# Substitutions in a minibinder against a SpoU-type methyltransferase

The target is a SpoU-type tRNA/rRNA methyltransferase domain-containing protein from Bacteroidota. Its site spans helix, strand and loop, mixing acidic side chains and lysines with hydrophobic patches.

Target sequence: MKKKKTDELNRHDLKSYLKSNKVPVWIILENIRSAHNVGSFFRTADAFGLKGISLCGYCARPPHTQLDKVALGATESVEWIGFDNGEEAILDAKEKGYLVLAIEQVHEAESLEKIPNPEMGIALVFGNEVSGVDEKTLSSCDGAIEVPQFGIKHSLNVSVCGGAVLWEASKKYRFK

Starting binder, 77 residues with two main helices: MPPPFRSDPARRARLYRRLRRYYQRLAERLAKAKSDEDRRIIRQMMDKTAEEIRRLSALLRGSGFRRGFRRRRRRRR

Predicted structure:
């Protein structure tokens, strides 16, 4: 096995990125406390070729020092929109044609491996690191997805959770 | 029963109109859908949206807001 060098990645990845179609997956972030976590979502969205990110409530928004450090330029390649609250972001995503799914541990949730990939696309809602997705925001979603967990600990960092969820969702569109 | 909606009546009316337009767009997407799974998903989205529209309609009527404001009140003295 031979590792790709940085200059090989830049040349091929840039050309591939400029030619690639983004997959119809949108991210909605509600009251994420950490600008570092917001920046991580930008990197993930860029890496997976996702449509964009809604930043709700007190989420840090570009330009922002800590966000930009982590995003490493992804805020230039990933579309983003600010909203005062999650309910408005969800309505906007619905009007754009997305099926809106909350990422939450609720009784009505489907397991992550069963996440749908409708042609119209999906928007995925991630909530506050401590309190999760607000009840009003949950009630505006079309459904919920939970990440199955088999360990003793029950709480994933929201950006780590984001990586797993967004890979599974984007994979279903990219590699059908 | 979800908590009472706290937005002012004009905000509720704007939301109602947006949801009705959204419902119509879902119906158009349903007609163009290419798979049974997408049709099932869109029908579920339409059902949820119709329920939201009905709830907002009831709240708008329950608040006493009326869009018909000709001199009907005068006649009912």
């Amino acid at each position: 096995m031979k590792k790709k060098k940085t200059d090989e990645l830049n040349r091929h990845d840039l050309k591939s990125y400029l030619k690639s179609n983004k997959v119809p997956v949108w991210i909605i972030l509600e009251n994420i406390r950490s600008a570092h976590n917001v920046g991580s979502f930008f990197r993930t969205a860029d890496a997976f070729g996702l449509k964009g990110i809604s930043l709700c409530g007190y989420c840090a928004r570009p330009p922002h020092t800590q966000l930009d450090k982590v995003a490493l330029g992804a805020t230039e390649s990933v579309e983003w929109i600010g909203f005062d609250n999650g309910e408005e972001a969800i309505l906007d995503a619905k009007e754009k044609g997305y099926l809106v799914l909350a990422i939450e541990q609720v009784h009505e949730a489907e397991s992550l491996e069963k996440i749908p990939n409708p042609e119209m696309g999906i928007a995925l809602v991630f909530g506050n690191e401590v309190s999760g997705v607000d009840e009003k925001t949950l009630s505006s979603c079309d459904g919920a997805i939970e990440v199955p967990q088999f360990g003793i600990k029950h709480s994933l960092n929201v950006s780590v959770c984001g990586g797993a969820v967004l890979w599974e969702a984007s994979k279903k569109y990219r590699f059908k | 029963m979800p908590p009472p909606f706290r937005s002012d009546p004009a905000r509720r009316a704007r939301l109602y109109r947006r949801l009705r337009r959204y419902y119509q767009r879902l119906a158009e997407r349903l007609a163009k859908a290419k798979s049974d799974e997408d049709r099932r998903i869109i029908r579920q989205m339409m059902d949820k949206t119709a329920e939201e529209i009905r709830r907002l309609s009831a709240l708008l009527r329950g608040s006493g807001f009326r869009r018909g404001f000709r001199r009907r009140r005068r006649r009912r003295r």

Every structure, gain, loss and neutral result here was computed rather than measured. Each step altered the parent, meaning the best binder so far.

## Step 1: R18M + D38G + K48I

The binder's Arg18 lay against target Leu91 and formed a salt bridge with Glu95. Its Asp38 and Lys48 hydrogen-bonded to the target backbone at Glu119 and Ser139, respectively. The variant was predicted to underperform the parent by far, with no reliable placement. Removing polar links from both helices probably contributed.

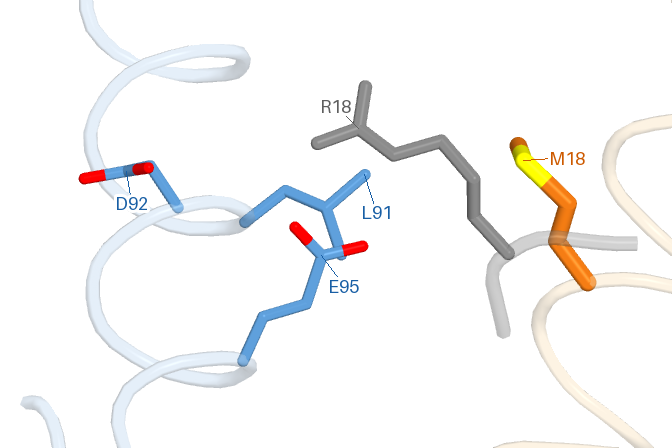
R18M overlaid on the parent's pose near target Leu91 and Glu95, with the old side chain gray, the new one orange and target residues blue. Each close-up shows one of several predicted models, with close polar atoms joined by dashes; the text counts only contacts that most of the models share.

## Step 2: P4A + R25K + M45Y

The binder's Pro4 grazed target Lys136, Arg25 hydrogen-bonded to the backbone of target Glu95, and Met45 rested on target Leu99 and Met120. In silico, this looked like a major downgrade. No convincing complex emerged, perhaps because a rigid ring fitted poorly where flexible methionine had been.

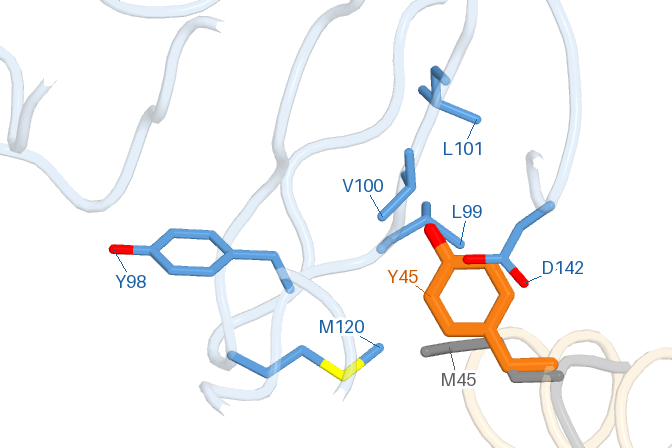
M45Y overlaid on the parent's pose near target Leu99 and Met120.

## Step 3: R11G + R29W + I41L + M45E

In the binder, Arg11 had no steady partner and Arg29 only brushed the target. Ile41 and Met45 shared target Leu99 and Met120, with Ile41 also reaching Pro118. These substitutions severely undermined the modelled interaction and left the pose uncertain. A charge on this hydrophobic patch is a plausible cause, and glycine may have loosened the first helix.

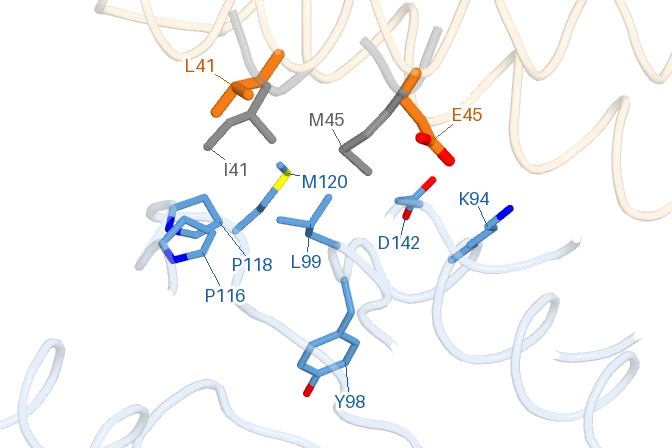
M45E + I41L overlaid on the parent's pose near target Leu99, Pro118 and Met120.

## Step 4: R25T + K34R + D38H + I41L

The binder's Arg25 and Asp38 bonded to target backbone, Lys34 skimmed target Glu119, and Ile41 covered the hydrophobic patch. Relative to the parent, predicted affinity fell sharply. Thr25, Arg34 and His38 found no stable partners, and Leu41 kept target Leu99 and Pro118 but lost Met120. A new hydrogen bond from binder Glu52 to target Ser140 apparently could not compensate.

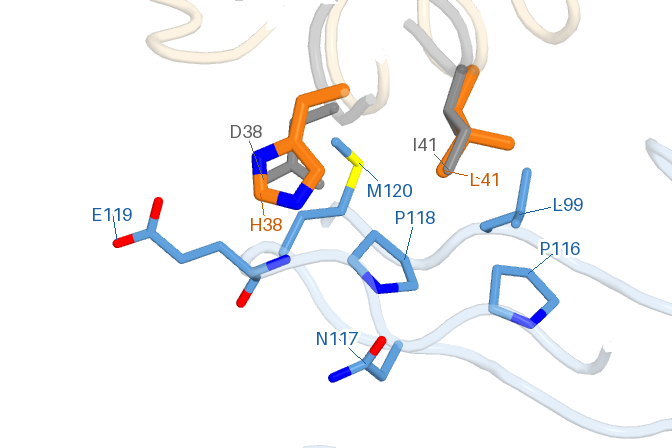
I41L + D38H near target Leu99, Pro118, Glu119 and Met120.

## Step 5: P4A + D47R + K48A + R77Q

Of these binder residues, only Lys48 was well engaged, bonding to the backbone of target Ser139 and lying against Cys141 and Asp142. The set was predicted to be neutral for binding, and the parent was retained.

Ala48 made only faint contact, and the pose shifted. Binder Asp38 and Ile42 lost their holds, while Leu19, Tyr22 and Arg29 settled onto target Leu91, Glu95 and Met120, respectively. The gains may have offset the losses.

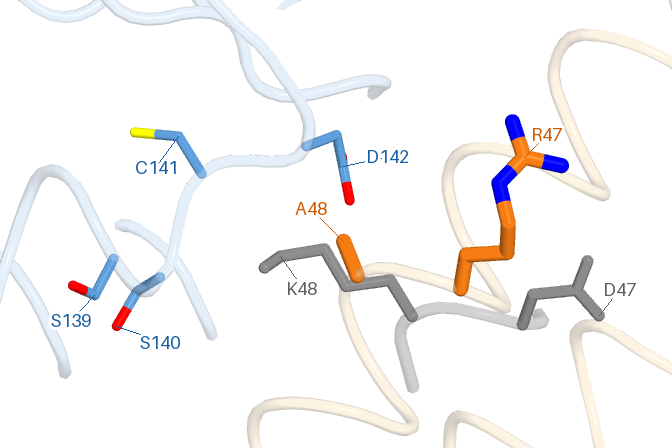
K48A + D47R near target Ser139, Cys141 and Asp142.

## Step 6: L15F + D38E + M45L + K48S

The binder's Leu15 just reached target Leu91. Its Asp38 sat by target Pro118 and Glu119, Met45 on Leu99 and Met120, and Lys48 by Cys141 and Asp142. The variant fell far short of the parent in predicted binding and had no dependable pose. Branched leucine may not have reproduced methionine's fit, though no substitution was isolated.

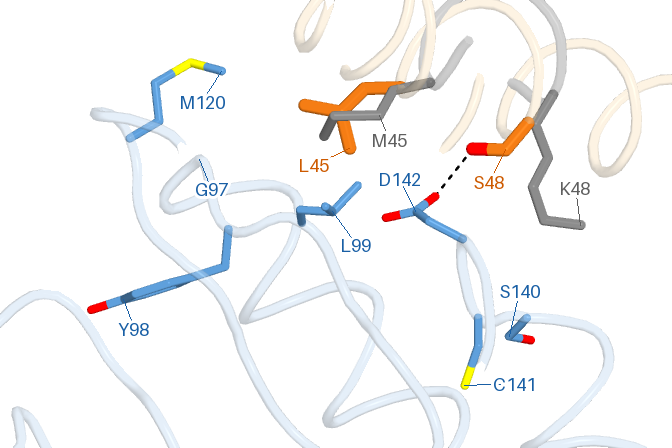
M45L + K48S near target Leu99, Met120 and Asp142.

## Step 7: R18A + Y22W + I41E + E52D

The binder's Arg18 paired with target Glu95, Tyr22 leaned on target Lys94, and Ile41 covered the hydrophobic patch, while Glu52 was free. Computationally, this was a steep downgrade, and the binder could not be placed with confidence. Deleting a salt bridge while putting a carboxylate on a nonpolar surface could explain it.

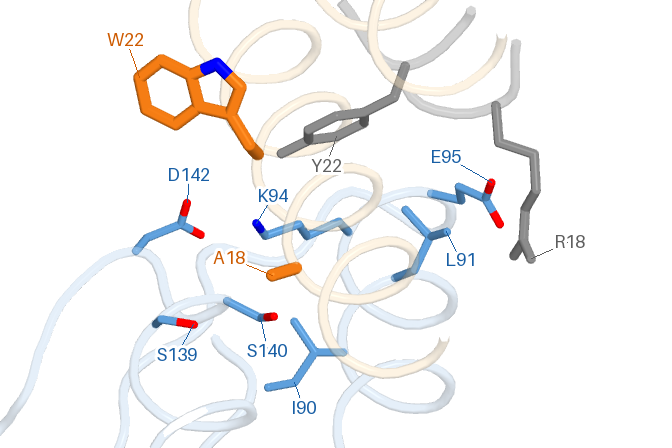
Y22W + R18A overlaid on the parent's pose near target Leu91, Lys94 and Glu95.

## Step 8: R18Y + Y22Q + R25H + E52W

The binder's Arg18, Tyr22 and Arg25 lined one face of the first helix, meeting target Leu91, Lys94 and Glu95. Binder Glu52 had no lasting contact. The predicted interaction was badly weakened, with no trustworthy pose. Losing both arginines probably left this face poorly matched to an acidic target helix.

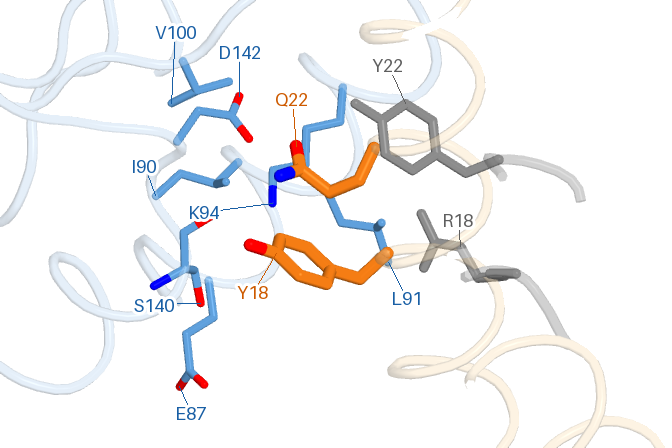
R18Y + Y22Q overlaid on the parent's pose near target Leu91 and Lys94.

## Step 9: R18K + K34H + I41R + K48A

The binder's Arg18, Ile41 and Lys48 met the target around Glu95, Leu99 and Asp142, respectively, while Lys34 was peripheral. Predicted affinity dropped far below the parent's, and the placement was unresolved. Since K48A had appeared in a neutral variant, the likelier causes were a charge at position 41 or lysine's lack of arginine's broad hydrogen-bonding tip.

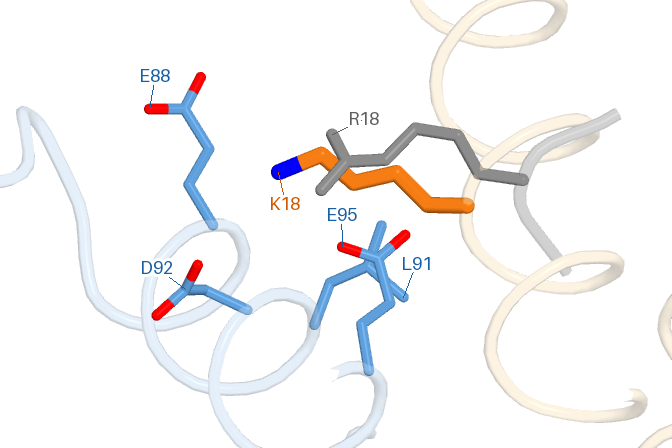
R18K overlaid on the parent's pose near target Glu88, Leu91 and Glu95.

## Step 10: R18K + Y22I + D38Q + M45N

The binder's Arg18 and Tyr22 engaged the target helix bearing Lys94 and Glu95. Its Asp38 bonded to the backbone of target Glu119, and Met45 lay on the hydrophobic patch. The set was predicted to be highly detrimental and gave no clear pose. Both helices may have lost packing, as isoleucine lacks tyrosine's flat ring and asparagine is short and polar.

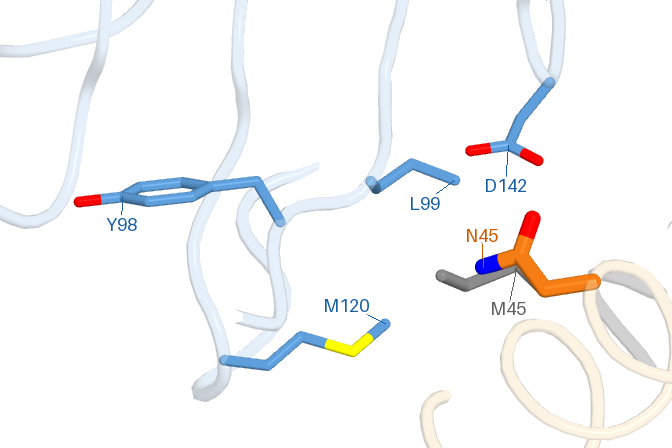
M45N overlaid on the parent's pose near target Leu99 and Met120.

## Step 11: L15F + Q44L + E52Q

The binder's Leu15 grazed target Leu91, while Gln44 and Glu52 had no steady partners. This variant was predicted to outperform the parent and replaced it, carrying all three substitutions forward.

Phe15 spread across target Glu87, Glu88 and Leu91. Gln52 packed against and hydrogen-bonded to target Ser140, and Leu44 brushed target Asp142. Elsewhere, binder Arg11 gained a salt bridge to target Asp84, while binder Asp38 slipped off target Pro118. The larger ring probably filled unused space, and the neutral amide may have suited the acidic surroundings, but their shares cannot be separated.

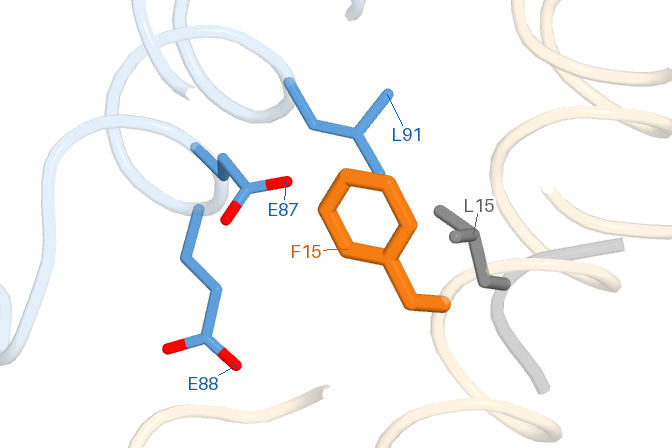
L15F against target Glu87, Glu88 and Leu91.

## Step 12: M1E + I42A + M45F

In the new parent, Met1 was free, Ile42 touched target Met120, and Met45 spanned target Leu99, Met120 and Asp142. The calculation showed a large downgrade, with no credible pose. Trimming one side chain and stiffening its neighbour may have spoiled the fit around target Met120.

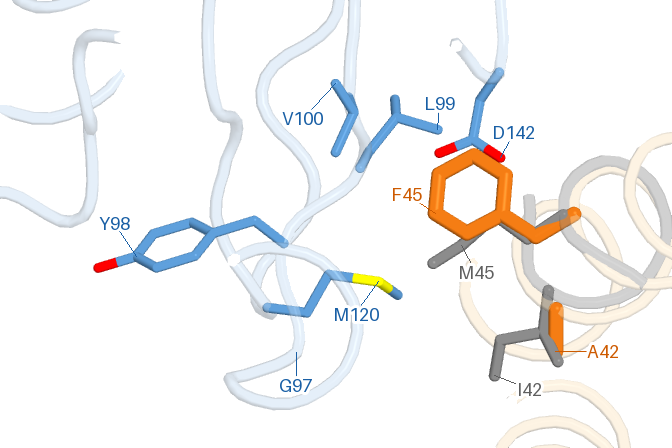
M45F + I42A overlaid on the parent's pose near target Leu99, Met120 and Asp142.

## Step 13: P9M + A33T + D38E + D47R

The binder's Pro9, Ala33 and Asp47 had no stable contacts, and Asp38 now merely sat near the like charge of target Glu119. These substitutions reinforced the predicted interaction, and all four passed into the next parent.

Glu38 packed against target Pro118 and Glu119 and hydrogen-bonded to the latter's backbone. Its extra methylene plausibly supplied the reach, although the like charges stayed close. The other new residues remained unengaged but could have helped indirectly. Binder Arg18 added a salt bridge to target Glu88, while binder Phe5 and Arg6 released target Glu87.

L15F and D38E had also appeared in step 6, so that loss more likely reflected M45L, K48S or the combination.

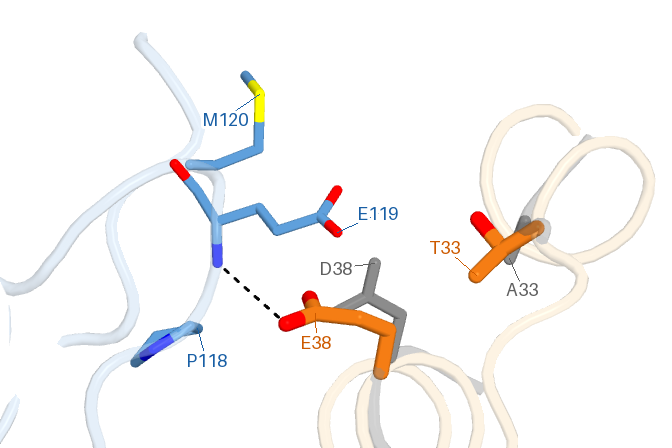
D38E + A33T near target Pro118, Glu119 and Met120.

## Step 14: F15T + R18Y + Y22D

The binder's Phe15 covered target Glu87, Glu88 and Leu91, Arg18 bridged target Glu88 and Glu95, and Tyr22 lay on target Lys94 and Glu95. Against this parent, predicted affinity was far lower, and no firm pose was found. The helix probably suffered from losing broad packing surfaces and turning more negative opposite glutamates.

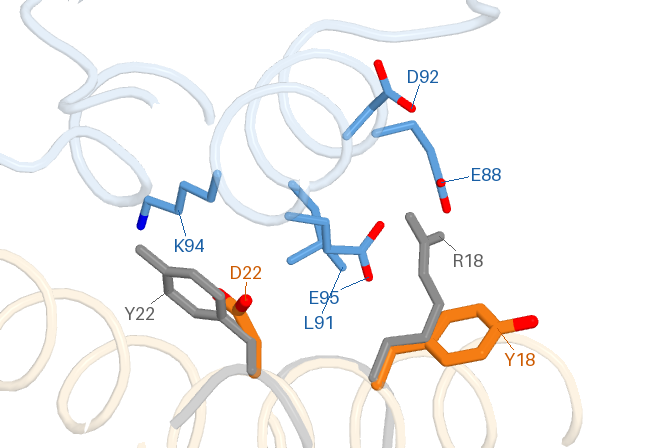
R18Y + Y22D overlaid on the parent's pose near target Glu88, Lys94 and Glu95.

## Step 15: R18E + E38D + M45Q

The binder's Arg18 held its salt bridges, Glu38 gripped the loop at target Glu119, and Met45 touched target Leu99 and Asp142. The set was predicted to be very harmful to binding.

Glu18 made only glancing contact, consistent with charge repulsion, and Asp38 disengaged. Gln45 hydrogen-bonded to target Asp142 and the backbone of Tyr98 but left Leu99. The new bonds apparently could not repay the lost salt bridges and packing.

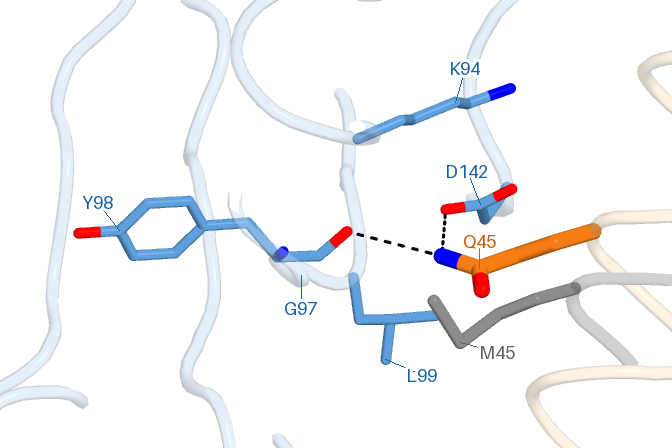
M45Q near target Tyr98, Leu99 and Asp142.

## Step 16: R18I + Y22E + T49Y + Q52L

The binder's Arg18 and Tyr22 engaged the acidic target helix, Thr49 skimmed target Lys94, and Gln52 hydrogen-bonded to target Lys94 and Ser140. The variant underperformed the parent heavily in prediction, with no secure placement. Isoleucine and leucine cannot make the side-chain bonds they displaced, which probably contributed.

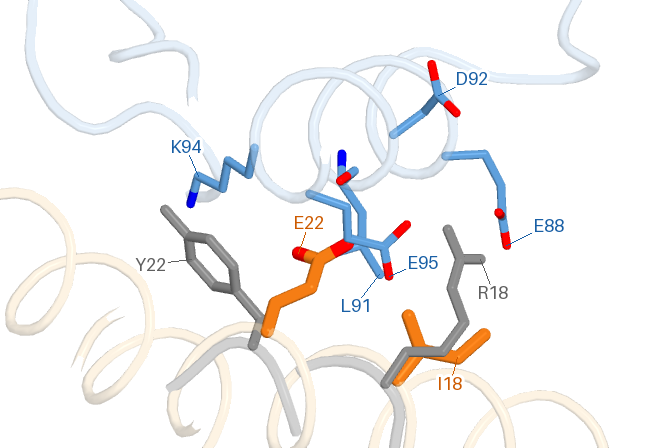
R18I + Y22E overlaid on the parent's pose near target Glu88, Lys94 and Glu95.

## The resulting binder

The best design came from step 13 and carried P9M + L15F + A33T + D38E + Q44L + D47R + E52Q. It had a confidently modelled interface and was predicted to bind far better than the start.

Final sequence: MPPPFRSDMARRARFYRRLRRYYQRLAERLAKTKSDEERRIIRLMMRKTAEQIRRLSALLRGSGFRRGFRRRRRRRR

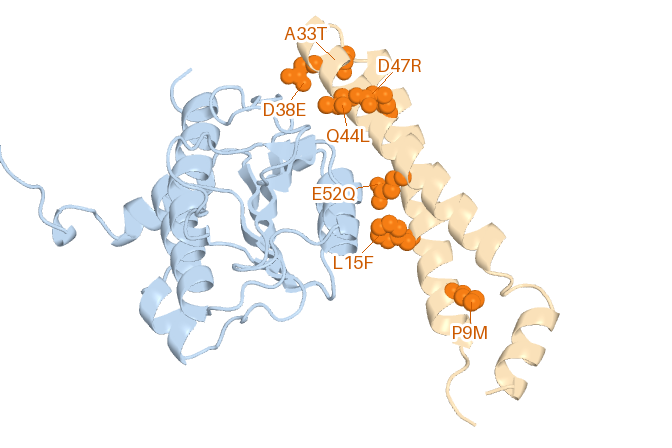
The final complex, with the target pale blue, the binder pale orange and side chains that differ from the start as orange spheres.

## What this target wants

Substitutions always came in groups, so these preferences are inferences. On the binder's first helix, the predictions favored a broad hydrophobic ring at 15 over target Leu91, arginine at 18 between target Glu88 and Glu95, and tyrosine at 22 against target Lys94 and Glu95. Binder Arg29 added a hydrogen bond to the backbone of target Gly97.

On the second helix, they favored isoleucine at 41 and flexible methionine at 45 over target Leu99. Polar residues framed this core: glutamate at 38 reached the backbone of target Glu119, glutamine at 52 bonded to target Lys94 and Ser140, and binder Arg55 bonded to the backbone of target Ser139. Binder Lys48 lay on target Asp142 but seemed more negotiable.

The predictions disfavored charges at binder positions 41 and 45, rings at 45, and acids at 18 or 22. Every variant that replaced Arg18, Tyr22, Arg25, Ile41 or Met45 fared far worse, even when that replacement was conservative, although Arg25 was not among the final contacts. The predicted gains came from keeping that core and changing loosely engaged residues around it.